# Binder substitutions against ATP synthase subunit delta

The target is ATP synthase subunit delta from Thermotogales, or possibly one domain of it.

Target sequence: MMYSAIASKYALALYNISKTNGKTETYKELLNILGDIYNLASVYLNNQAIKPENRVQFVLNIMKELKIEYDEIFRKFINLLIVNKRLKYINQIISFFDYTILEDKGLIPVNVTSAMELSKEEEEILSKFVEKYTNRKPVFNVTVDDSLIAGVVVEFAGKTLDVTVKGRLQNIARNILNREG

Starting minibinder sequence: HLSPEERIKRILNGNDSVDVDDDDDDETEPPKEVRKMLLAILEEDKEIGEKTGLMSDRRMRTLNAAIKVVRQMN

Computed backbone of the complex, before any changes:
């Protein structure tokens, strides 16, 4: 999707610089802070009648008030996002930046939304499936959502698996493992 | 040595056609009105966060910082 491609470009640009200067974890933290600022103040930051320089300075003033230090690279990254009207993609940029960190470690994030916590057996079955499919070790991020009456949503590698009622992880794993041998 | 901005721009400009876009310019309200609206939103969020306890400490600190910055604007 176009928005995902835009977000991935910005995330990858910052990530590549971060590998060169060794500040990957610093920029990860700064991105999360920038995301928090955007989520609180989007009505101001999205307003094109406000000069880009003023929107940039607004963000920087909040970071200074928080006593958060940033380097010239990150300051220019904020400026680039605002000037190019890409700050609205900040949450996607954060997600892709985190994904890229894991990918370089041979890991893949697997987001699980479930009505109940996963059992150890369920995690093991899903882990074997993900490793077989992607050649990467999963890192599970499990969210318990009571609004799911019964079911599991599993997201990884840009795919979404939605399983409801008694079709939880056992059916997903059984069907996939049996088909692949 | 390329400057940080130049490195970022080189990576992006190779493939980033500036999309005129998908940015909807609907949000062009006068800056004075937007500052008032923002302050009202932030103060309401603070009140809700304090009463409910549902806002994390980090987000509450960011919220308080944002309020202080908005109050210092002309």
């Amino acid at each position: 999707m176009m928005y995902s491609a835009i977000a991935s470009k910005y995330a990858l640009a910052l990530y590549n610089i971060s590998k060169t200067n060794g500040k990957t974890e610093t920029y990860k933290e700064l991105l999360n802070i920038l995301g928090d600022i955007y989520n609180l103040a989007s009505v101001y930051l999205n307003n094109q009648a406000i000069k880009p320089e003023n929107r940039v300075q607004f963000v920087l003033n909040i970071m200074k008030e928080l006593k958060i230090e940033y380097d010239e690279i990150f300051r220019k990254f904020i400026n680039l996002l605002i000037v190019n009207k890409r700050l609205k993609y900040i949450n996607q940029i954060i997600s892709f930046f985190d994904y890229t960190i894991l990918e370089d470690k041979g890991l893949i994030p697997v987001n699980v939304t479930s009505a109940m916590e996963l059992s150890k057996e369920e995690e093991e079955i899903l882990s074997k499936f993900v490793e077989k499919y992607t050649n990467r070790k999963p890192v599970f991020n499990v969210t318990v959502d009571d609004s799911l009456i019964a079911g599991v949503v599993v997201e990884f590698a840009g795919k979404t698996l939605d399983v409801t009622v008694k079709g939880r992880l056992q059916n997903i794993a059984r069907n996939i493992l049996n088909r692949e041998g | 040595h390329l400057s940080p901005e130049e490195r970022i721009k080189r990576i992006l400009n190779g493939n980033d056609s500036v999309d005129v876009d998908d940015d909807d310019d609907d949000e062009t309200e006068p800056p004075k009105e937007v500052r008032k609206m923002l302050l009202a939103i932030l103060e309401e969020d603070k009140e809700i966060g304090e009463k409910t306890g549902l806002m994390s400490d980090r987000r509450m600190r960011t919220l308080n910082a944002a309020i202080k910055v908005v109050r210092q604007m002309n």

Every structure and binding effect described here is predicted by computation, not measured.

## Round 1: N13F/D23S/R58E

With the starting design as the template, what does N13F/D23S/R58E do across helix 1, a loop and helix 3?

Result: Binding is predicted to weaken greatly, and no reliable bound arrangement emerges. Binder R58 forms a salt bridge with target D36, which glutamate would probably repel. Binder N13 and D23 have little contact to lose, but their substitutions may also contribute.

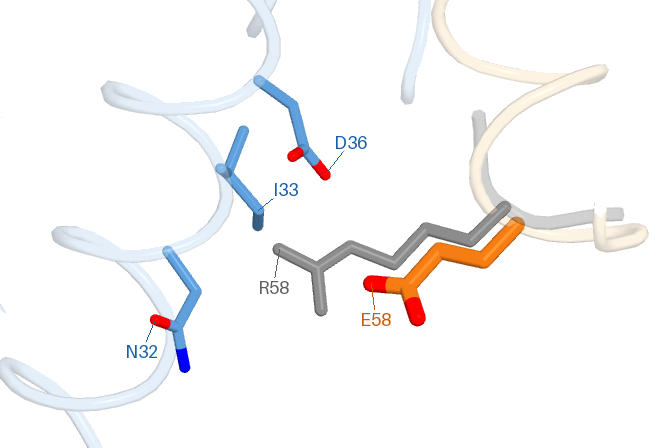
R58E beside target N32, I33 and D36, with the old side chain gray, the new one orange and target residues blue. These views use one predicted model apiece and draw its polar contacts as dashes; the description keeps to bonds found in a majority of the models.

## Round 2: D23E/V69Y

How does the template respond to D23E/V69Y, in a loop and helix 3?

Result: The pair is predicted to weaken binding. Binder Y69 keeps valine's contacts with target F58, N61 and I62 and adds a hydrogen bond to N61, but binder A66 loses contact with target I62. The bulky ring may disturb the helix's fit, while position 23 stays peripheral.

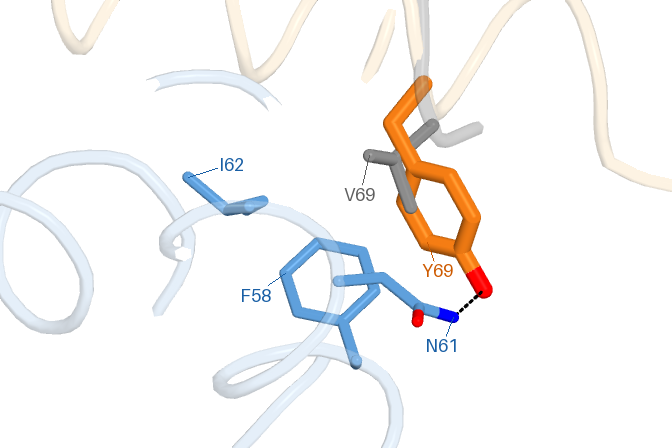
V69Y with target F58, N61 and I62.

## Round 3: L38F/V69Y

What follows when L38F/V69Y puts aromatic rings on helices 2 and 3?

Result: Predicted binding weakens sharply, and the binder cannot be placed with confidence. In the template, L38 nestles against target A41, V43, Y44 and F58. Binder V69 also meets F58, so the larger side chains may overcrowd a shared patch.

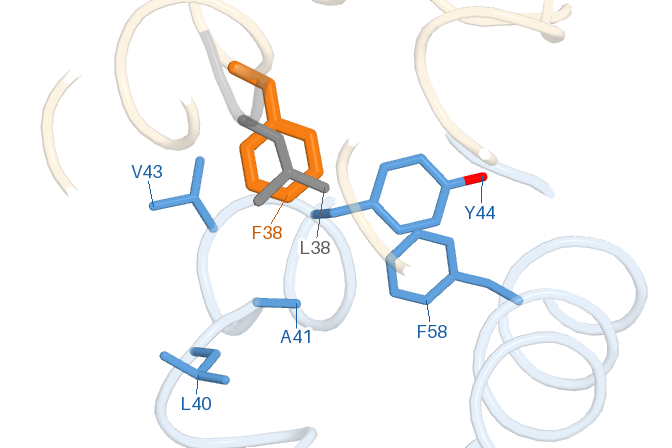
L38F among target L40, A41, V43, Y44 and F58.

## Round 4: K9N/E27K

What is the effect of K9N/E27K, in helix 1 and a loop?

Result: Predicted binding is about the same, so the starting design remains the template. Binder N9 only grazes target L80, where lysine packed. Binder K27 gives up packing with target N46 and a backbone hydrogen bond with Q48, suggesting that these contacts matter little.

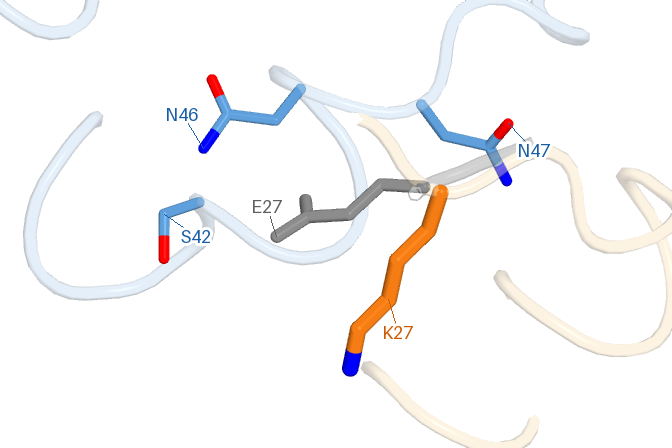
E27K near target S42, N46 and N47.

## Round 5: E29L/V34A

How does E29L/V34A, in helix 2 and the loop before it, fare?

Result: It is predicted to strengthen binding and becomes the template. Binder L29 keeps the backbone hydrogen bond to target N47, while A34 only brushes target Y44 and N47, which valine rested against. Several other contacts disappear, so the contacts do not explain the gain.

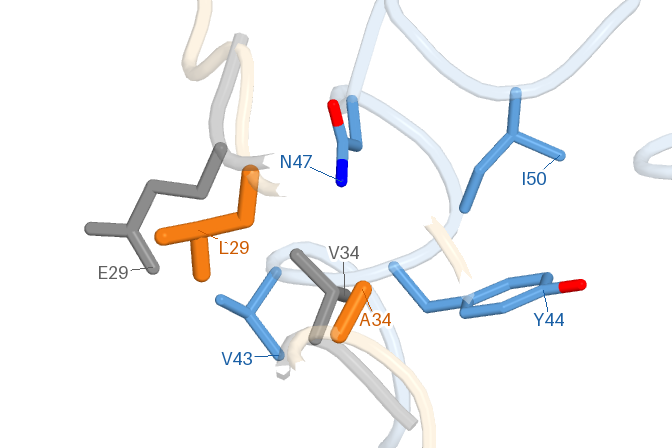
V34A and E29L with target V43, Y44, N47 and I50.

## Round 6: M37K/E47S

What happens when M37K/E47S changes the charge of helix 2?

Result: Stronger binding is predicted, and both substitutions are carried forward. Binder K37 lies against target V43 as methionine did, a role lysine's long hydrocarbon stem can fill. Binder position 47 has no lasting contact either way. A less negative binder might suit a site containing target D36 and E65, but neither substitution is tested alone.

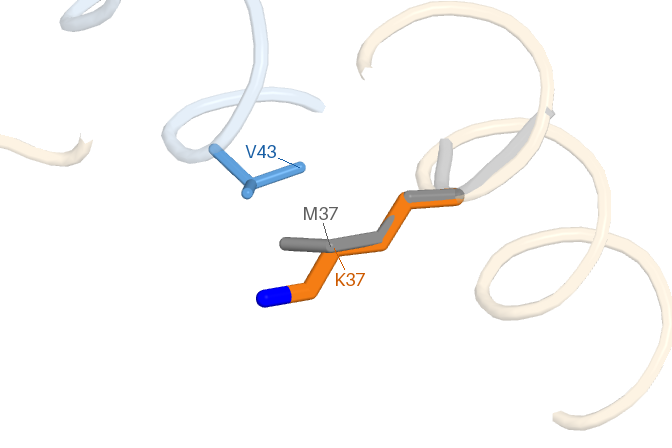
M37K next to target V43.

## Round 7: T28H/L63V

Does T28H/L63V, in the loop and helix 3, alter binding?

Result: Little change is predicted, and the template stays. Binder V63 still reaches target L40, and H28 remains at the margin. Binder E27 gains contacts with target N47 and Q48 while binder L42 loses target L40, possibly an even trade.

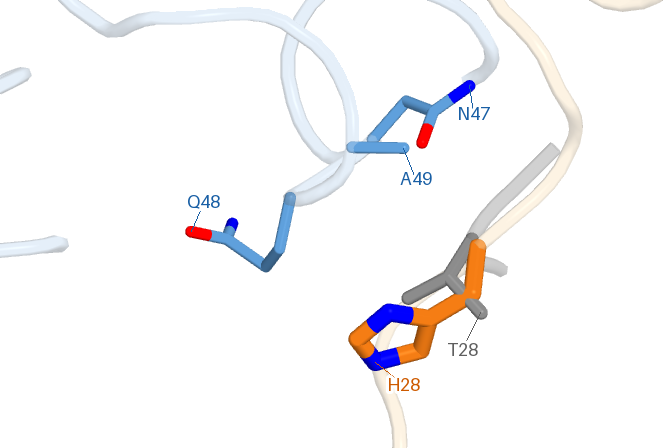
T28H near target N47, Q48 and A49.

## Round 8: D26N/D45Y

What comes of replacing aspartates in the loop and helix 2 through D26N/D45Y?

Result: The pair leaves predicted binding essentially unchanged and is not kept. Binder N26 skims target N46, as aspartate did. Binder Y45 gains packing with target L40, but binder R58 loses a hydrogen bond to the backbone of target N32.

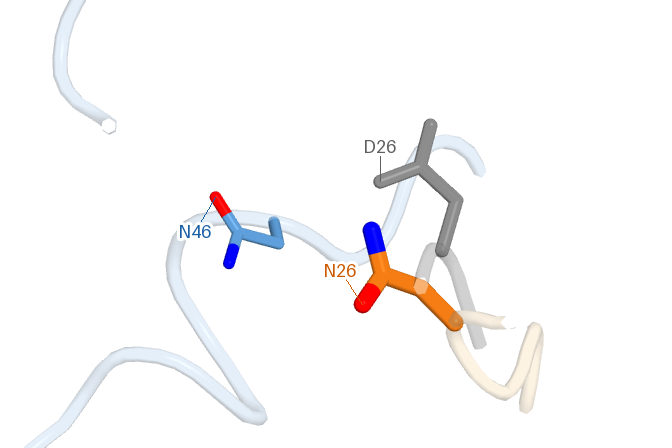
D26N beside target N46.

## Round 9: I11L/D26Q

How does I11L/D26Q, in helix 1 and the loop, compare with the template?

Result: Predicted binding holds level, and the template is retained. Binder L11 meets target A13 just as the similarly hydrophobic isoleucine did. The longer Q26 reaches target N46, while the hydrogen bond from binder R58 to target N32 again disappears.

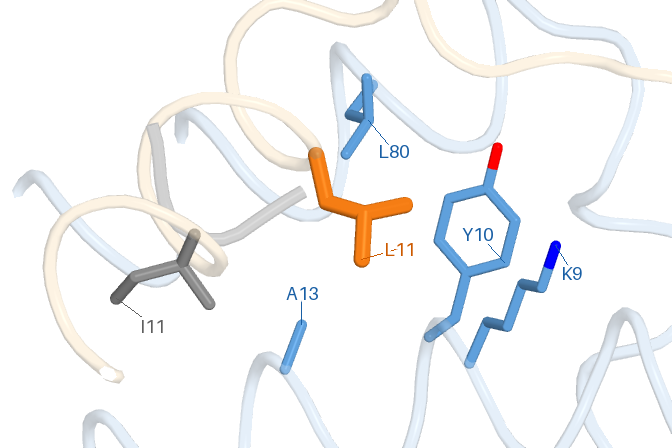
I11L with target K9, Y10, A13 and L80, the old binder overlaid on the new pose.

## Round 10: E5I/I8N/I11E

What does E5I/I8N/I11E, all within helix 1, do?

Result: The set is predicted to strengthen binding and joins the template. Beforehand, binder I8 rests on target I17 and L80, binder I11 on target A13, and binder E5 grazes target K76. None of the replacements holds a steady contact. Those hydrophobic contacts therefore seem dispensable, although losing them does not explain the improvement.

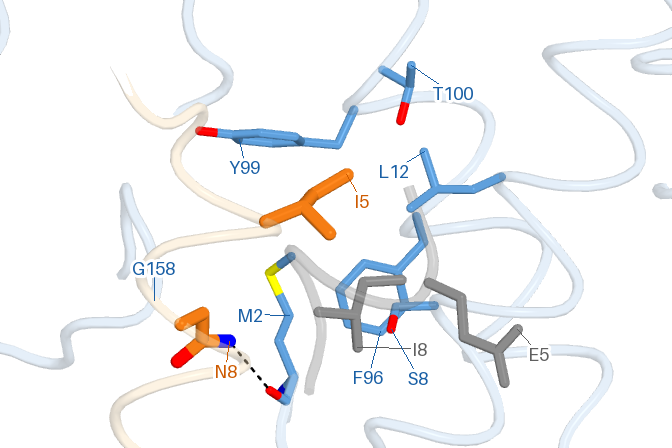
I8N and E5I with target M2, S8, L12, F96, Y99, T100 and G158, the old binder overlaid on the new pose.

## Round 11: L38Q/L42I/R59Y

Where does L38Q/L42I/R59Y, spanning helices 2 and 3, leave binding?

Result: Binding is predicted to stay much the same, and the set is not adopted. The binder shifts, with Q38 losing target F58 but keeping A41, V43 and Y44 and hydrogen bonding to the target backbone at L40, V43 and Y44. Binder I42 retains target L40, and Y59 settles against target D36 and L40. The new interactions may offset the lost hydrophobic contact.

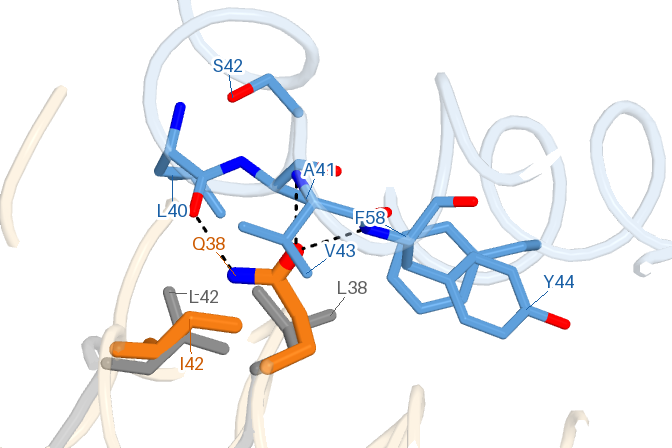
L38Q and L42I with target L40, A41, S42, V43, Y44 and F58.

## Round 12: T28H/L38A

What is the outcome of T28H/L38A, in the loop and helix 2?

Result: Weaker binding is predicted. Binder A38 loses leucine's packing with target A41 and F58 and hardly reaches V43 and Y44, although binder H28 gains target Q48. Since T28H is part of a neutral pair in round 7, the shortened side chain at 38 is the likelier cause.

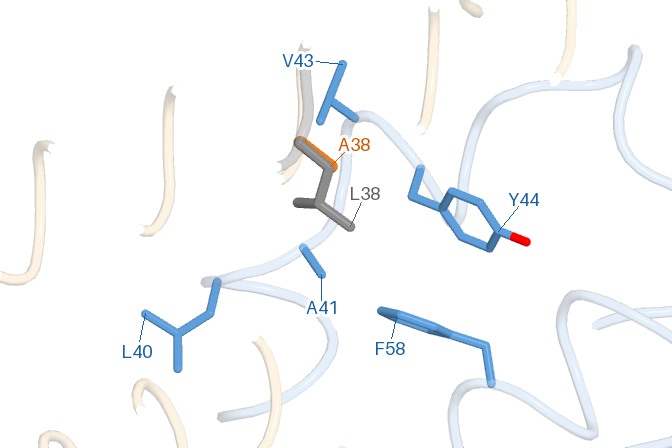
L38A among target L40, A41, V43, Y44 and F58.

## Round 13: N8V/V69A

How does N8V/V69A, in helices 1 and 3, affect the template?

Result: These substitutions are predicted to weaken binding. Binder V8 picks up target A13 and I17, but A69 keeps only target F58, losing N61 and I62. Together with the tyrosine variants, this suggests that valine's size suits position 69, though no round changes it alone.

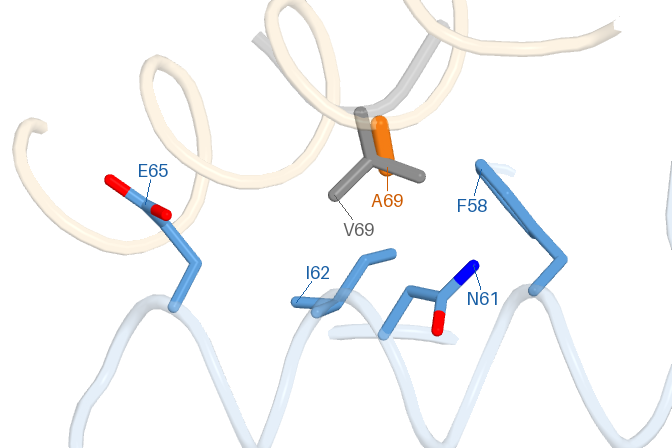
V69A with target F58, N61, I62 and E65.

## Round 14: D26N/Q72R

What results from D26N/Q72R, in the loop and at the end of helix 3?

Result: No clear change in binding is predicted, so the template stands. The binder repositions, with R72 forming a new salt bridge to target E65 and N26 losing aspartate's contact with target N46. Binder K68 already pairs with that glutamate in the template, so another positive charge may add little.

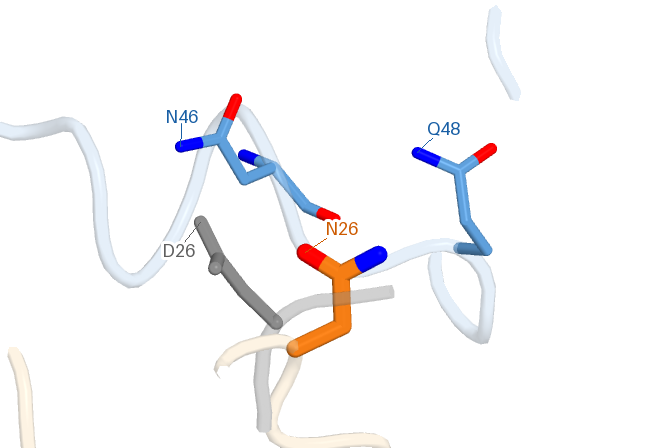
D26N near target N46 and Q48.

## Round 15: D45E/A65E

What happens when D45E/A65E places glutamates on helices 2 and 3?

Result: Binding is predicted to weaken. The binder's new E65 still lies against target E65 and L66, bringing like charges together, and repulsion is a plausible cause. Binder T62 loses target L66 as binder R61 gains it, and position 45 loses only a glancing contact with target L40.

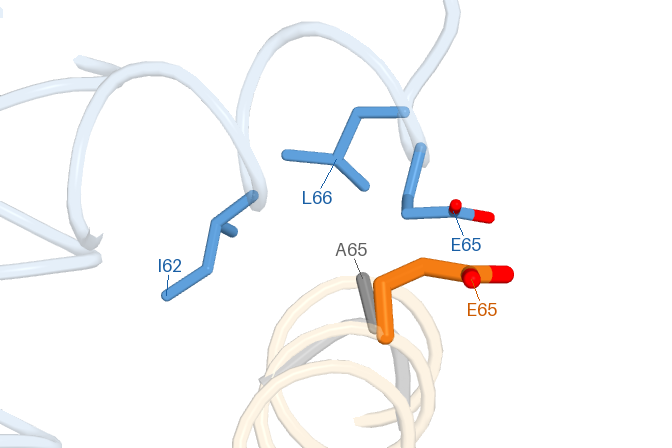
Binder A65E facing target I62, E65 and L66.

## Round 16: R7H/V18A

How does R7H/V18A, in helix 1 and the following loop, turn out?

Result: Predicted binding is about level, and the pair is not kept. Binder position 7 has no persistent contact before or after. Binder A18 lightly touches target I6, R86 and Y89, and binder D16 gains packing with I6, without evident benefit.

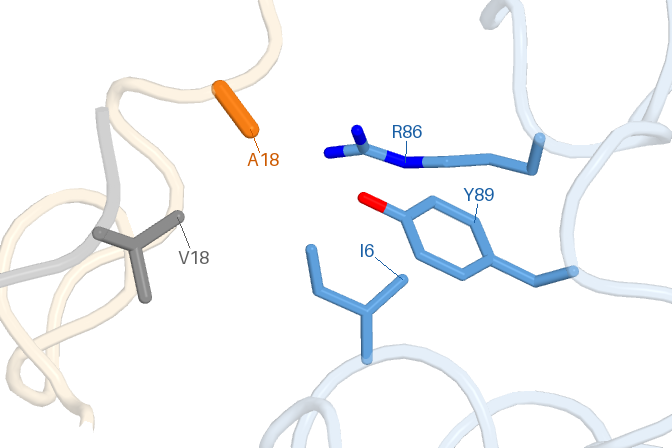
V18A with target I6, R86 and Y89, the old binder overlaid on the new pose.

## Final design: E5I/I8N/I11E/E29L/V34A/M37K/E47S

The best design combines rounds 5, 6 and 10. It is predicted to bind far more strongly than the starting design, with a confidently modelled interface.

Final sequence: HLSPIERNKRELNGNDSVDVDDDDDDETLPPKEARKKLLAILEEDKSIGEKTGLMSDRRMRTLNAAIKVVRQMN

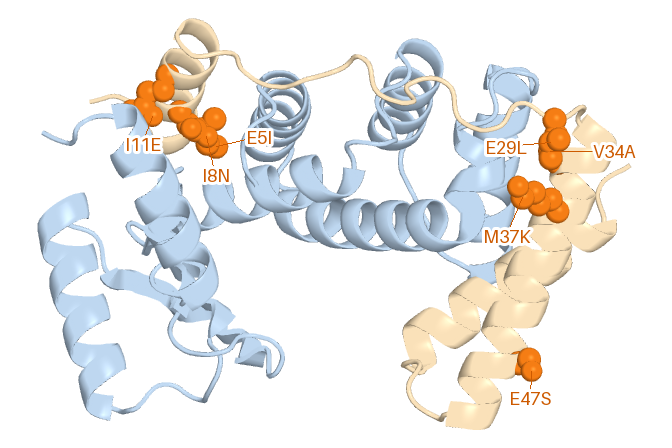
The whole final complex, with the target pale blue, the binder pale orange and side chains that differ from the start as orange spheres.

## What the target wants from a binder

The predictions favor an interface carried by binder helices 2 and 3 over a largely hydrophobic patch. Helix 1's original contacts appear unnecessary, while binder loop residues D26 and L29 meet target N46 and N47, respectively.

At binder position 38, they favor a leucine-sized side chain against target A41, V43, Y44 and F58, with glutamine tolerated in one combination. At position 69, they favor valine against target F58, N61 and I62. Around these, binder K37 and I41 cover target V43; binder L42, T62 and L63 cover target L40; and binder V70 and M73 meet target F58. All offer nonpolar surface, as do the small binder A65 and A66 beside target L66 and I62.

At the edges, the predictions favor positive charges, with binder R58 pairing with target D36 and binder K68 with target E65. They argue against acidic residues at binder positions 58 and 65, and against either aromatic rings or alanine at 38 and 69, although each preference is inferred from substitutions made in combination.